Biochemist: The target is the Holliday junction resolvase from a Nitrososphaerales archaeon.

Target sequence: MVCLGSAYVRGRSAEYWVKGLLEDQGYLVIRSAASHTPIDLLAAKDGVRLAVQVKVKSRFTKEEKSELMKWAKHFEAKPILATKNRGRWVLKEVV

Starting minibinder: MEEEFRRASEELLAELARLVPPEEVEEYRREIEGVEPSPRSERLLAFVKGFAEAFIRKGPREPAGIEMIKDFFKEAIRRARQ

Predicted complex (target, then binder):
């Protein structure tokens, strides 16, 4: 008997997918519910903190970068931009 | 172990007391009391404490940041109870 669990039919948001990738690397990850910050995910592992913004669009504006870096600083976290590039998620520290 | 968990708990609650009203701190204390002491649950509490400490040092105590810390606390408690 084959169990065709709900995973086959369940859609995932971009944030949920990125959260899973970080959890697979051993991070504890929280999706932000706060509506007035650019941070979609806060993550940490072994003293390293990440403040992650998830973007599916191609454009990451100067203003968006400034806000992400500001909020990352508030949490003493690395500002991370997660983008989907040709079907793959790429996570990069913003400089 | 129980002593280390108790210390982690009190340290976290002390940080949260700097961000939220006393009645909310007591609510969080009750939630922590429902958690089994362990290295894992201690790590989860220390994790939330780290974000709270950083925010207190570096952040302007904006409501959005406080709400993020509250959400992080609740998620840590949820995972600690699994």
């Amino acid at each position: 008997m084959v169990c065709l669990g709900s995973a086959y039919v369940r859609g995932r948001s971009a944030e949920y997918w990125v959260k899973g990738l970080l959890e697979d690397q051993g991070y504890l990850v929280i999706r932000s519910a706060a509506s007035h910050t650019p941070i979609d995910l806060l993550a940490a592992k072994d003293g390293v903190r990440l403040a992650v913004q998830v973007k599916v669009k191609s454009r990451f504006t100067k203003e968006e970068k400034s806000e992400l870096m500001k909020w990352a600083k508030h949490f003493e976290a690395k500002p991370i931009l997660a983008t989907k590039n040709r079907g793959r998620w790429v996570l990069k520290e913003v400089v | 172990m129980e002593e280390e968990f108790r210390r982690a708990s009190e340290e976290l609650l002390a940080e949260l007391a700097r961000l939220v009203p006393p009645e909310e701190v007591e609510e969080y204390r009750r939630e922590i009391e429902g958690v089994e002491p362990s290295p894992r649950s201690e790590r989860l509490l220390a994790f939330v404490k780290g974000f709270a400490e950083a925010f207190i040092r570096k952040g302007p105590r904006e409501p959005a940041g406080i709400e993020m810390i509250k959400d992080f606390f609740k998620e840590a408690i949820r995972r600690a109870r699994q």

Structural biologist: Every structure and outcome here is a model's prediction, untested by experiment.

Biochemist: Does the A54I variant outperform the starting design in binding the target?

Structural biologist: No, it is predicted to underperform badly. In binder helix 3, A54 sits against target F75 and E76. Isoleucine keeps both and reaches target R49, but binder F55 loses its packing and backbone hydrogen bond with target H74. The branched side chain probably crowds a close fit. The starting design remains the incumbent.

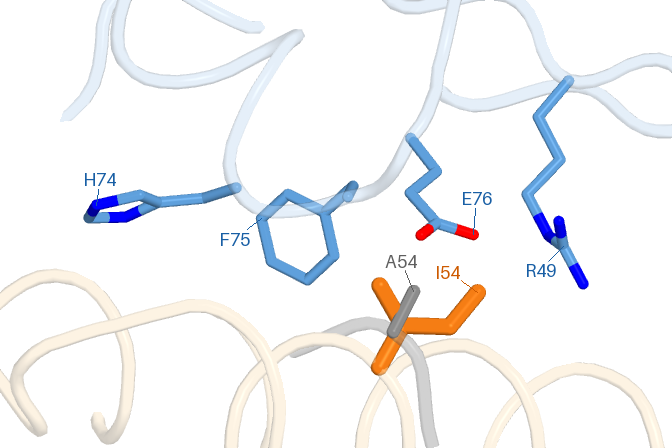
A54I beside target R49, H74, F75 and E76, with the old side chain gray, the new one orange and target residues blue. In every panel, a dashed line is a polar contact in that particular model; some don't hold up in repeat predictions, and the text doesn't count them.

Biochemist: Does K58R+P60A favour or disfavour binding?

Structural biologist: It favours binding in the model and becomes the incumbent. In helix 3, K58 touches target H74 and E76 and hydrogen-bonds to H74 through backbone. Arginine gives up that bond but forms a salt bridge with E76 and reaches target K73, despite their like charges. Loop position 60 meets H74 as either proline or alanine. Binder E62 also gains contact with H74, and binder M68 with target W71. Wider coverage of this target helix may help, though neither swap can claim the credit alone.

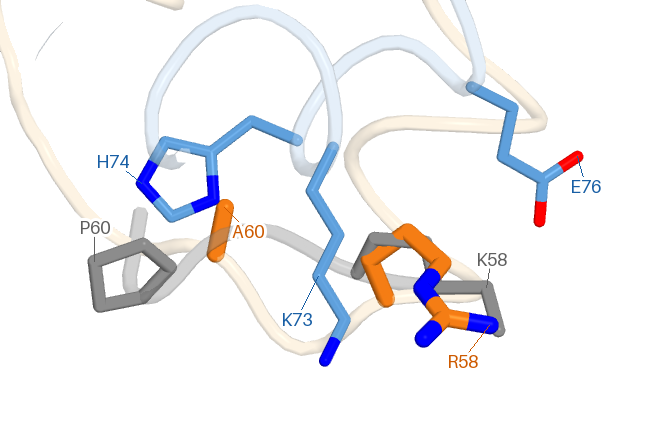
K58R+P60A with target K73, H74 and E76.

Biochemist: Where does F51Q+F55M+R58Q+A60R land relative to the incumbent?

Structural biologist: Far below it, with no reliable binding arrangement predicted. In the incumbent's helix 3, F51 lies against target L42, A44, R49 and F75, and F55 covers target H74 and F75. Binder R58 pairs with target E76, and A60 touches H74. Removing both aromatic rings and the salt bridge plausibly dismantles this patch, but the effects can't be separated.

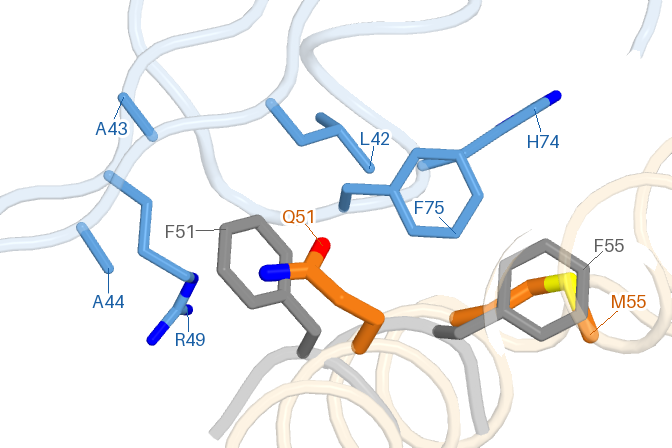
F51Q and F55M near target L42, A44, R49, H74 and F75.

Biochemist: Would you say F47V+R61S+F72A+R79Q outperforms the incumbent?

Structural biologist: Yes, it is predicted to bind better, and all these swaps carry forward. Valine at 47 in helix 3 retains phenylalanine's contacts with target L28 and A44, and binder R43 now meets L28 too. Loop position 61 has no lasting contact either way. In helix 4, F72 rests on target I30, whereas alanine only grazes I30 and L42. Q79 keeps the hydrogen bond to the target's V29 backbone, shedding arginine's salt bridge with target E23, its contact with L28 and its proximity to positive K19. Less bulk may let the helices settle against the target's strands, but that is an inference about the whole set.

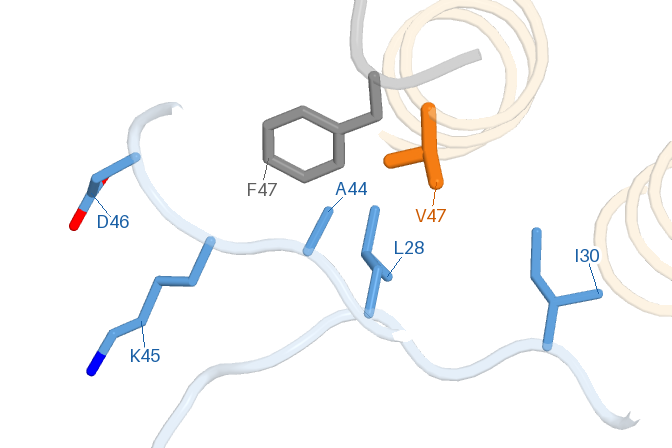
F47V beside target L28, I30 and A44.

Biochemist: Comment on whether F51M+G65L+D71P+Q79K favours or disfavours binding.

Structural biologist: It strongly disfavours predicted binding, and the model cannot place the binder with confidence. The F51 ring is gone from its hydrophobic site. In helix 4, G65 lies close to target W71 and F75, while D71 and Q79 hydrogen-bond to the backbone of target A34 and V29, respectively. Proline can't reproduce the aspartate's bond and tends to disrupt helices, so there are several suspects.

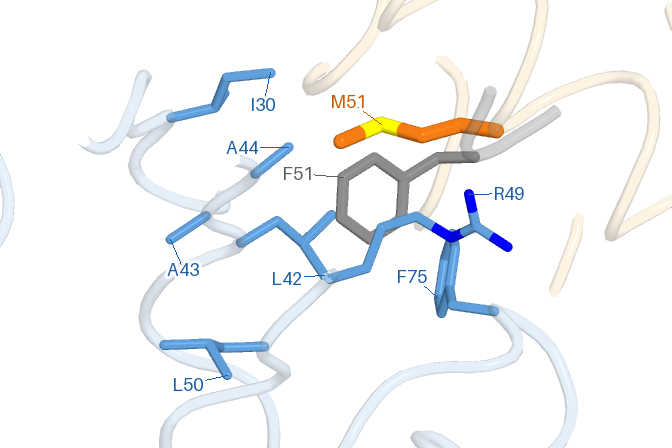
F51M near target L42, A43, R49 and F75.

Biochemist: Where does E67M land?

Structural biologist: On par with the incumbent in the predictions, so it isn't kept. Neither glutamate nor methionine at this helix 4 position holds a contact with the target. A hydrophobic side chain presumably gains little with nothing to bury itself against.

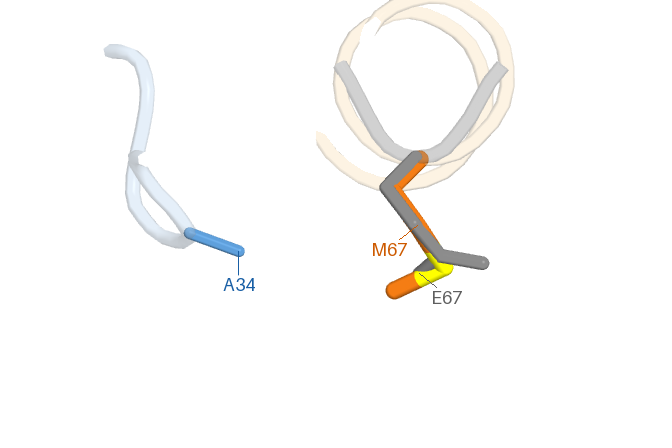
E67M with target A34.

Biochemist: Is it fair to say G50D+R58W+E67F+I69H outperforms the incumbent?

Structural biologist: No, it is predicted to do far worse, without a dependable docked structure. In helix 3, G50 just brushes target R49, and R58 lies along target K73, H74 and E76. In helix 4, E67 is clear of the target, while I69 leans on target F75. Enlarging 50 and 58 could cause crowding, and histidine at 69 puts polarity into a hydrophobic contact. Any of these might contribute.

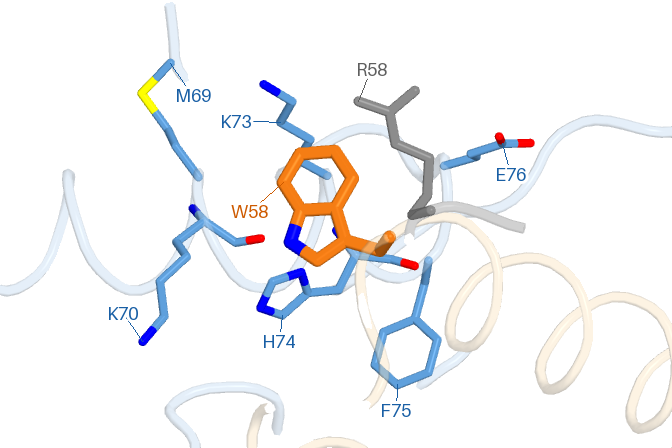
R58W, with the variant laid onto the earlier design's pose, near target K73, H74, F75 and E76.

Biochemist: Does R43W+R57H favour or disfavour binding?

Structural biologist: Neither, by the predictions, and the incumbent stays. Both positions are in helix 3. Tryptophan at 43 meets target L28, as arginine does. Histidine at 57 trades the salt bridge with target E76 for a hydrogen bond, and avoids placing a positive charge by target R49. Binder M68 loses target A34, and binder Q79 its bond to target V29. Gains and losses may simply cancel.

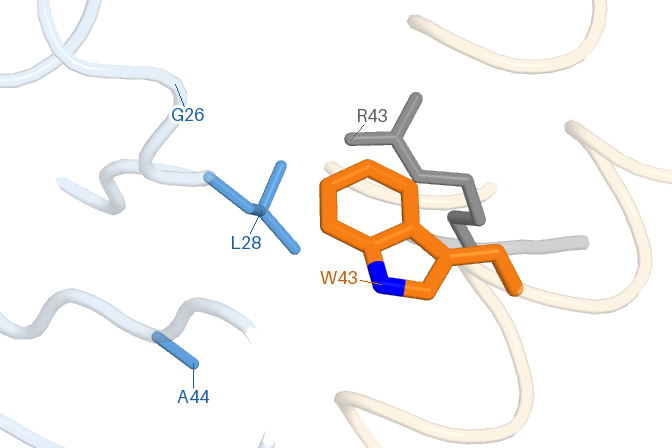
R43W near target G26, L28 and A44.

Biochemist: How does R43M+Q79I compare with the incumbent?

Structural biologist: It is modelled as about level and is set aside. Methionine at 43 makes only glancing contact with target L28. Isoleucine at 79 skims target V29, and its side chain cannot hydrogen-bond as glutamine's can. Binder M68 gains target W71, while binder F51 loses target A43. Neither original contact at 43 or 79 looks essential.

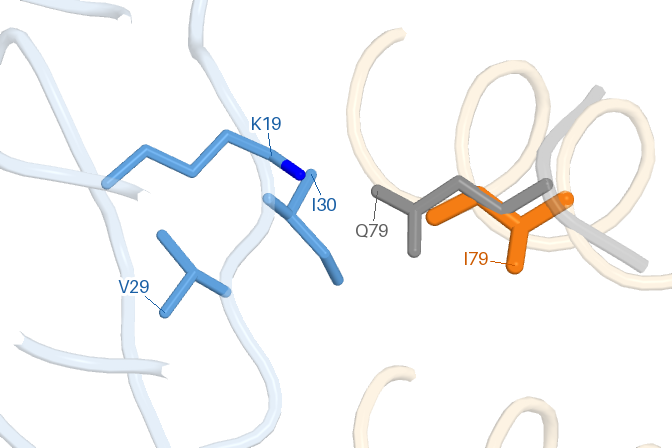
Q79I near target K19, V29 and I30.

Biochemist: Does G65I outperform the incumbent?

Structural biologist: No, predicted performance is on par, so glycine stays. Glycine in helix 4 scarcely reaches target W71 and F75, whereas isoleucine presses against both and H74. Binder M68 gains W71 too, but loses target A34, while binder F55 loses H74 and binder E62 loses W71. The added bulk seems to displace its neighbours' contacts about as much as it supplies its own.

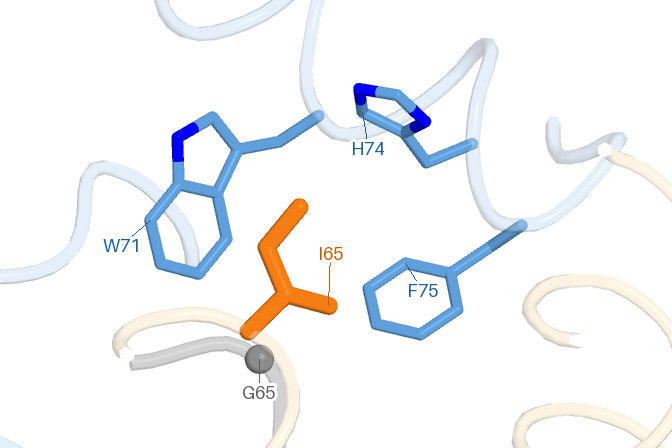
G65I with target W71, H74 and F75.

Biochemist: Comment on whether R58H+A60I helps or hinders binding.

Structural biologist: It does neither in the model and isn't adopted. Histidine at 58 no longer reaches target K73, but stays against H74 and E76 and hydrogen-bonds to E76. Isoleucine at loop position 60 loses alanine's contact with H74. Binder F55 also loses H74, and binder E62 exchanges its hydrogen bond to H74 for a salt bridge with target K70. This polar edge appears to accept alternative arrangements.

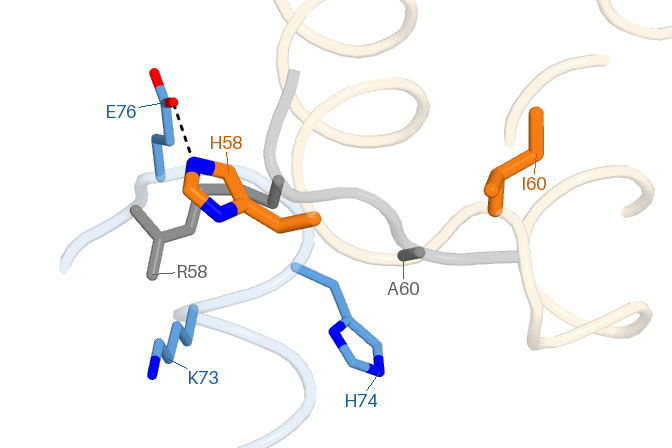
R58H+A60I with target K73, H74 and E76.

Biochemist: Where does the binder's A76E land?

Structural biologist: Below the incumbent in predicted binding, so alanine stays. Both side chains in helix 4 only brush target I30, and the contacts don't explain the drop. One possibility is that a charge is costly so near a hydrophobic surface.

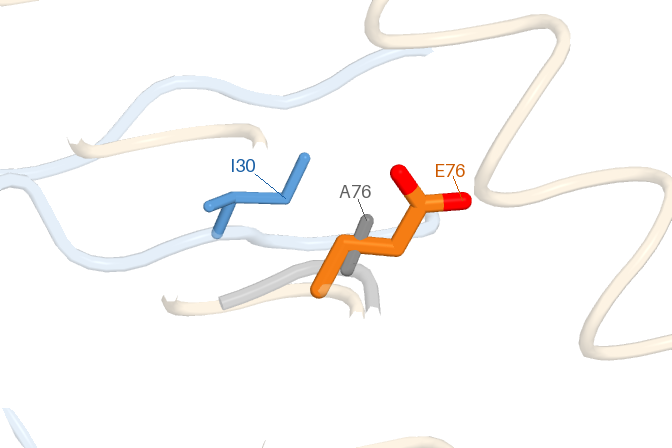
Binder A76E beside target I30.

Biochemist: Is it correct that M68V outperforms the incumbent?

Structural biologist: Yes, it is predicted to bind better and takes over as the incumbent. From helix 4, methionine reaches target A34, T37, I39, L42 and F75. Valine keeps all but I39, so the gain comes with a shorter reach. A compact hydrophobic side chain may fit this hollow better, with less flexibility to give up on binding.

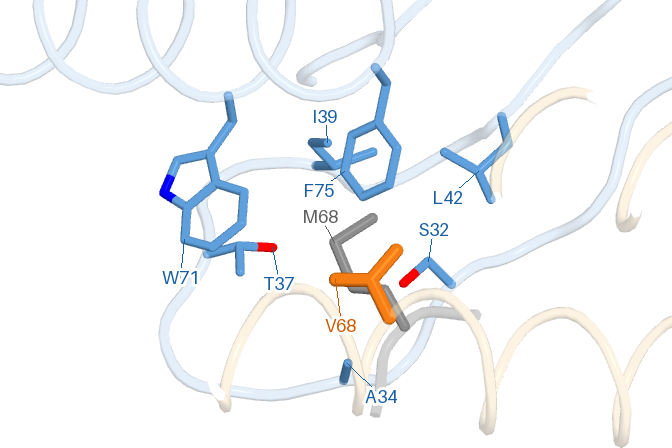
M68V among target A34, T37, I39, L42 and F75.

Biochemist: Does F51M+A64L favour or disfavour binding?

Structural biologist: It heavily disfavours computed binding and is dropped. Methionine at 51 keeps target L42 and F75 but misses A43 and R49. In helix 4, leucine at 64 adds target T37 to alanine's contacts with H36 and W71. Meanwhile binder V68 loses T37, binder V47 loses target L28, and binder F55 loses target H74. Losing the ring, crowding at 64, or both could be unseating the helices.

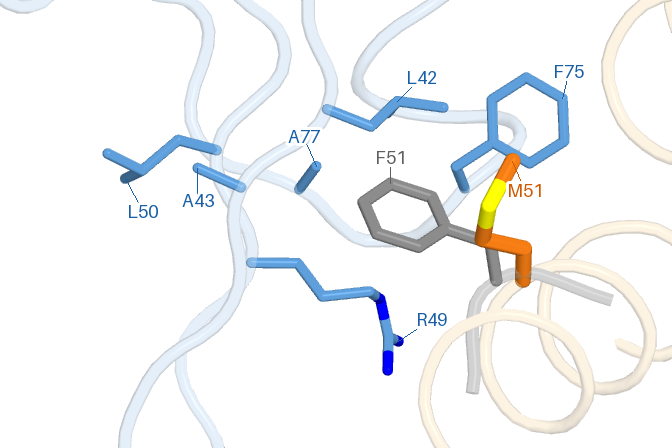
F51M near target L42, A43, R49 and F75.

Biochemist: Where does the binder's D71R land relative to the incumbent?

Structural biologist: On par, as predicted, so aspartate stays. From helix 4, it hydrogen-bonds to the backbone of target loop residues A33 and A34. Arginine retains a bond to A33 and lies against both. Backbone offers both donors and acceptors, which may be why either charge is accommodated.

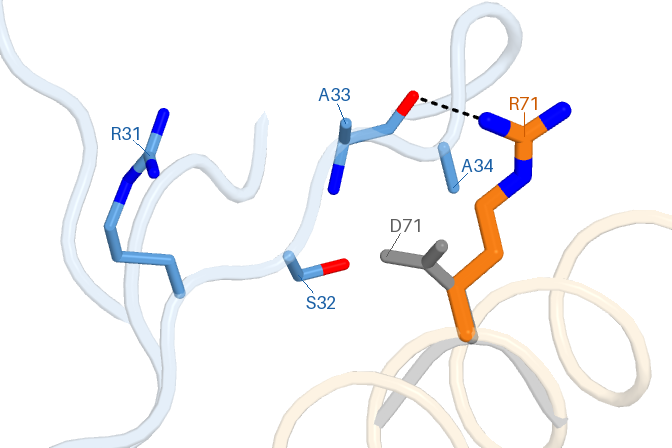
Binder D71R beside target R31, S32, A33 and A34.

Biochemist: Does the binder with F51Q+E75I outperform the incumbent?

Structural biologist: No, it is expected to fall far short. Glutamine at 51 loses target A43 and R49 and leaves a polar amide against hydrophobic L42 and F75. In helix 4, isoleucine at 75 keeps target I30 but trades R31 for S32, and binder D71 loses its packing against target A33. I suspect position 51, since every variant replacing that phenylalanine fares far worse, although it is never swapped alone.

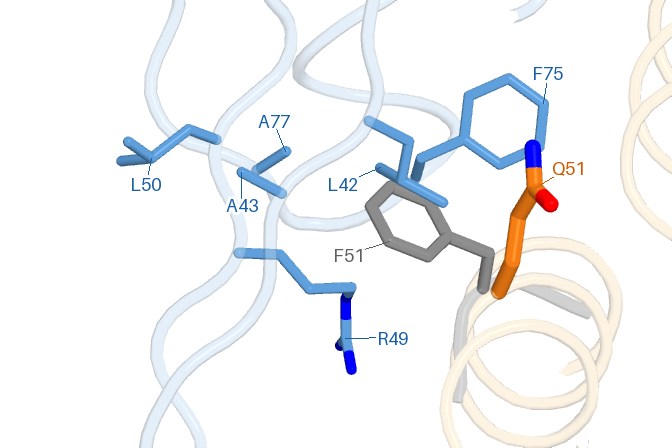
F51Q near target L42, A43, R49 and F75.

Biochemist: Does the binder's D71G+E75A favour or disfavour binding?

Structural biologist: Neither, according to the model, so the incumbent holds. Glycine at 71 gives up the hydrogen bonds to target A33 and A34. Alanine at 75 only skims target I30 and R31, where glutamate rests against them. These helix 4 contacts seem dispensable, which also fits arginine being tolerated at 71.

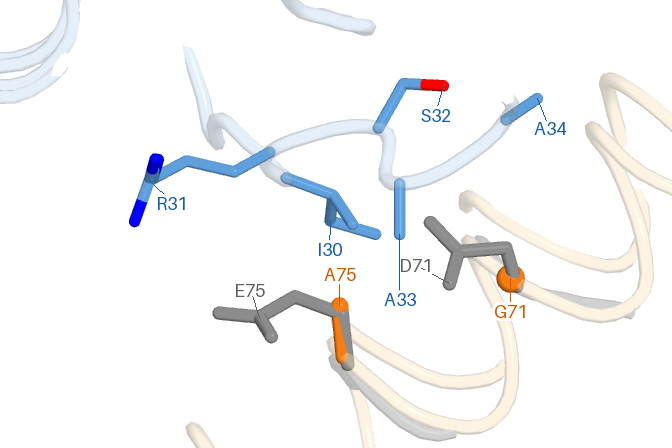
Binder D71G+E75A near target I30, R31, S32, A33 and A34.

Biochemist: Which design is best overall?

Structural biologist: The one carrying F47V+K58R+P60A+R61S+M68V+F72A+R79Q. It is predicted to bind far better than the start, with a confidently modelled interface.

Final sequence: MEEEFRRASEELLAELARLVPPEEVEEYRREIEGVEPSPRSERLLAVVKGFAEAFIRRGASEPAGIEVIKDAFKEAIRQARQ

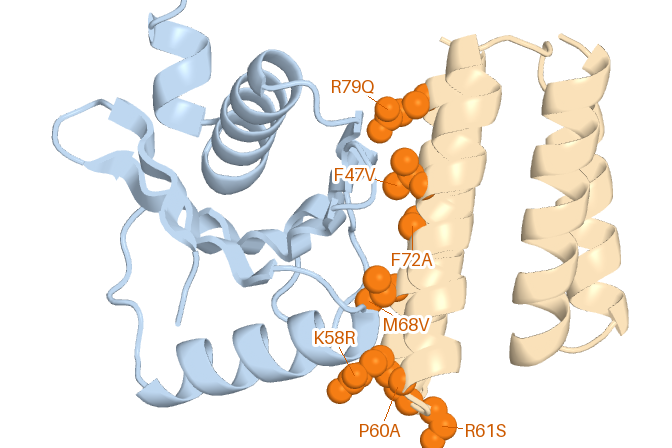
The whole final complex, with the target pale blue, the binder pale orange and side chains that differ from the start as orange spheres.

Biochemist: What does this target want from a binder?

Structural biologist: The predictions favour a close hydrophobic fit around target L42, H74 and F75. That means phenylalanine at binder 51, small alanine at 54 and compact valine at 68, supported by F55 and I69, though those last two are never tested singly. Binder L44 and V47 cover target L28 and I30, and the step that shrinks 47 and 72 does well.

Around that core, the favoured design has polar side chains: binder R57 and R58 by target E76, and binder E62 by target K70 and H74. Histidine is tolerated at 57 or 58 in the combinations tried, and binder positions 43, 67, 71, 75 and 79 have some latitude.

The predictions argue against isoleucine at binder 54, glutamate at binder 76 and, less directly, replacing F51. Extra contact alone is no guide: filling position 65 brings no predicted gain, while shortening 68 does.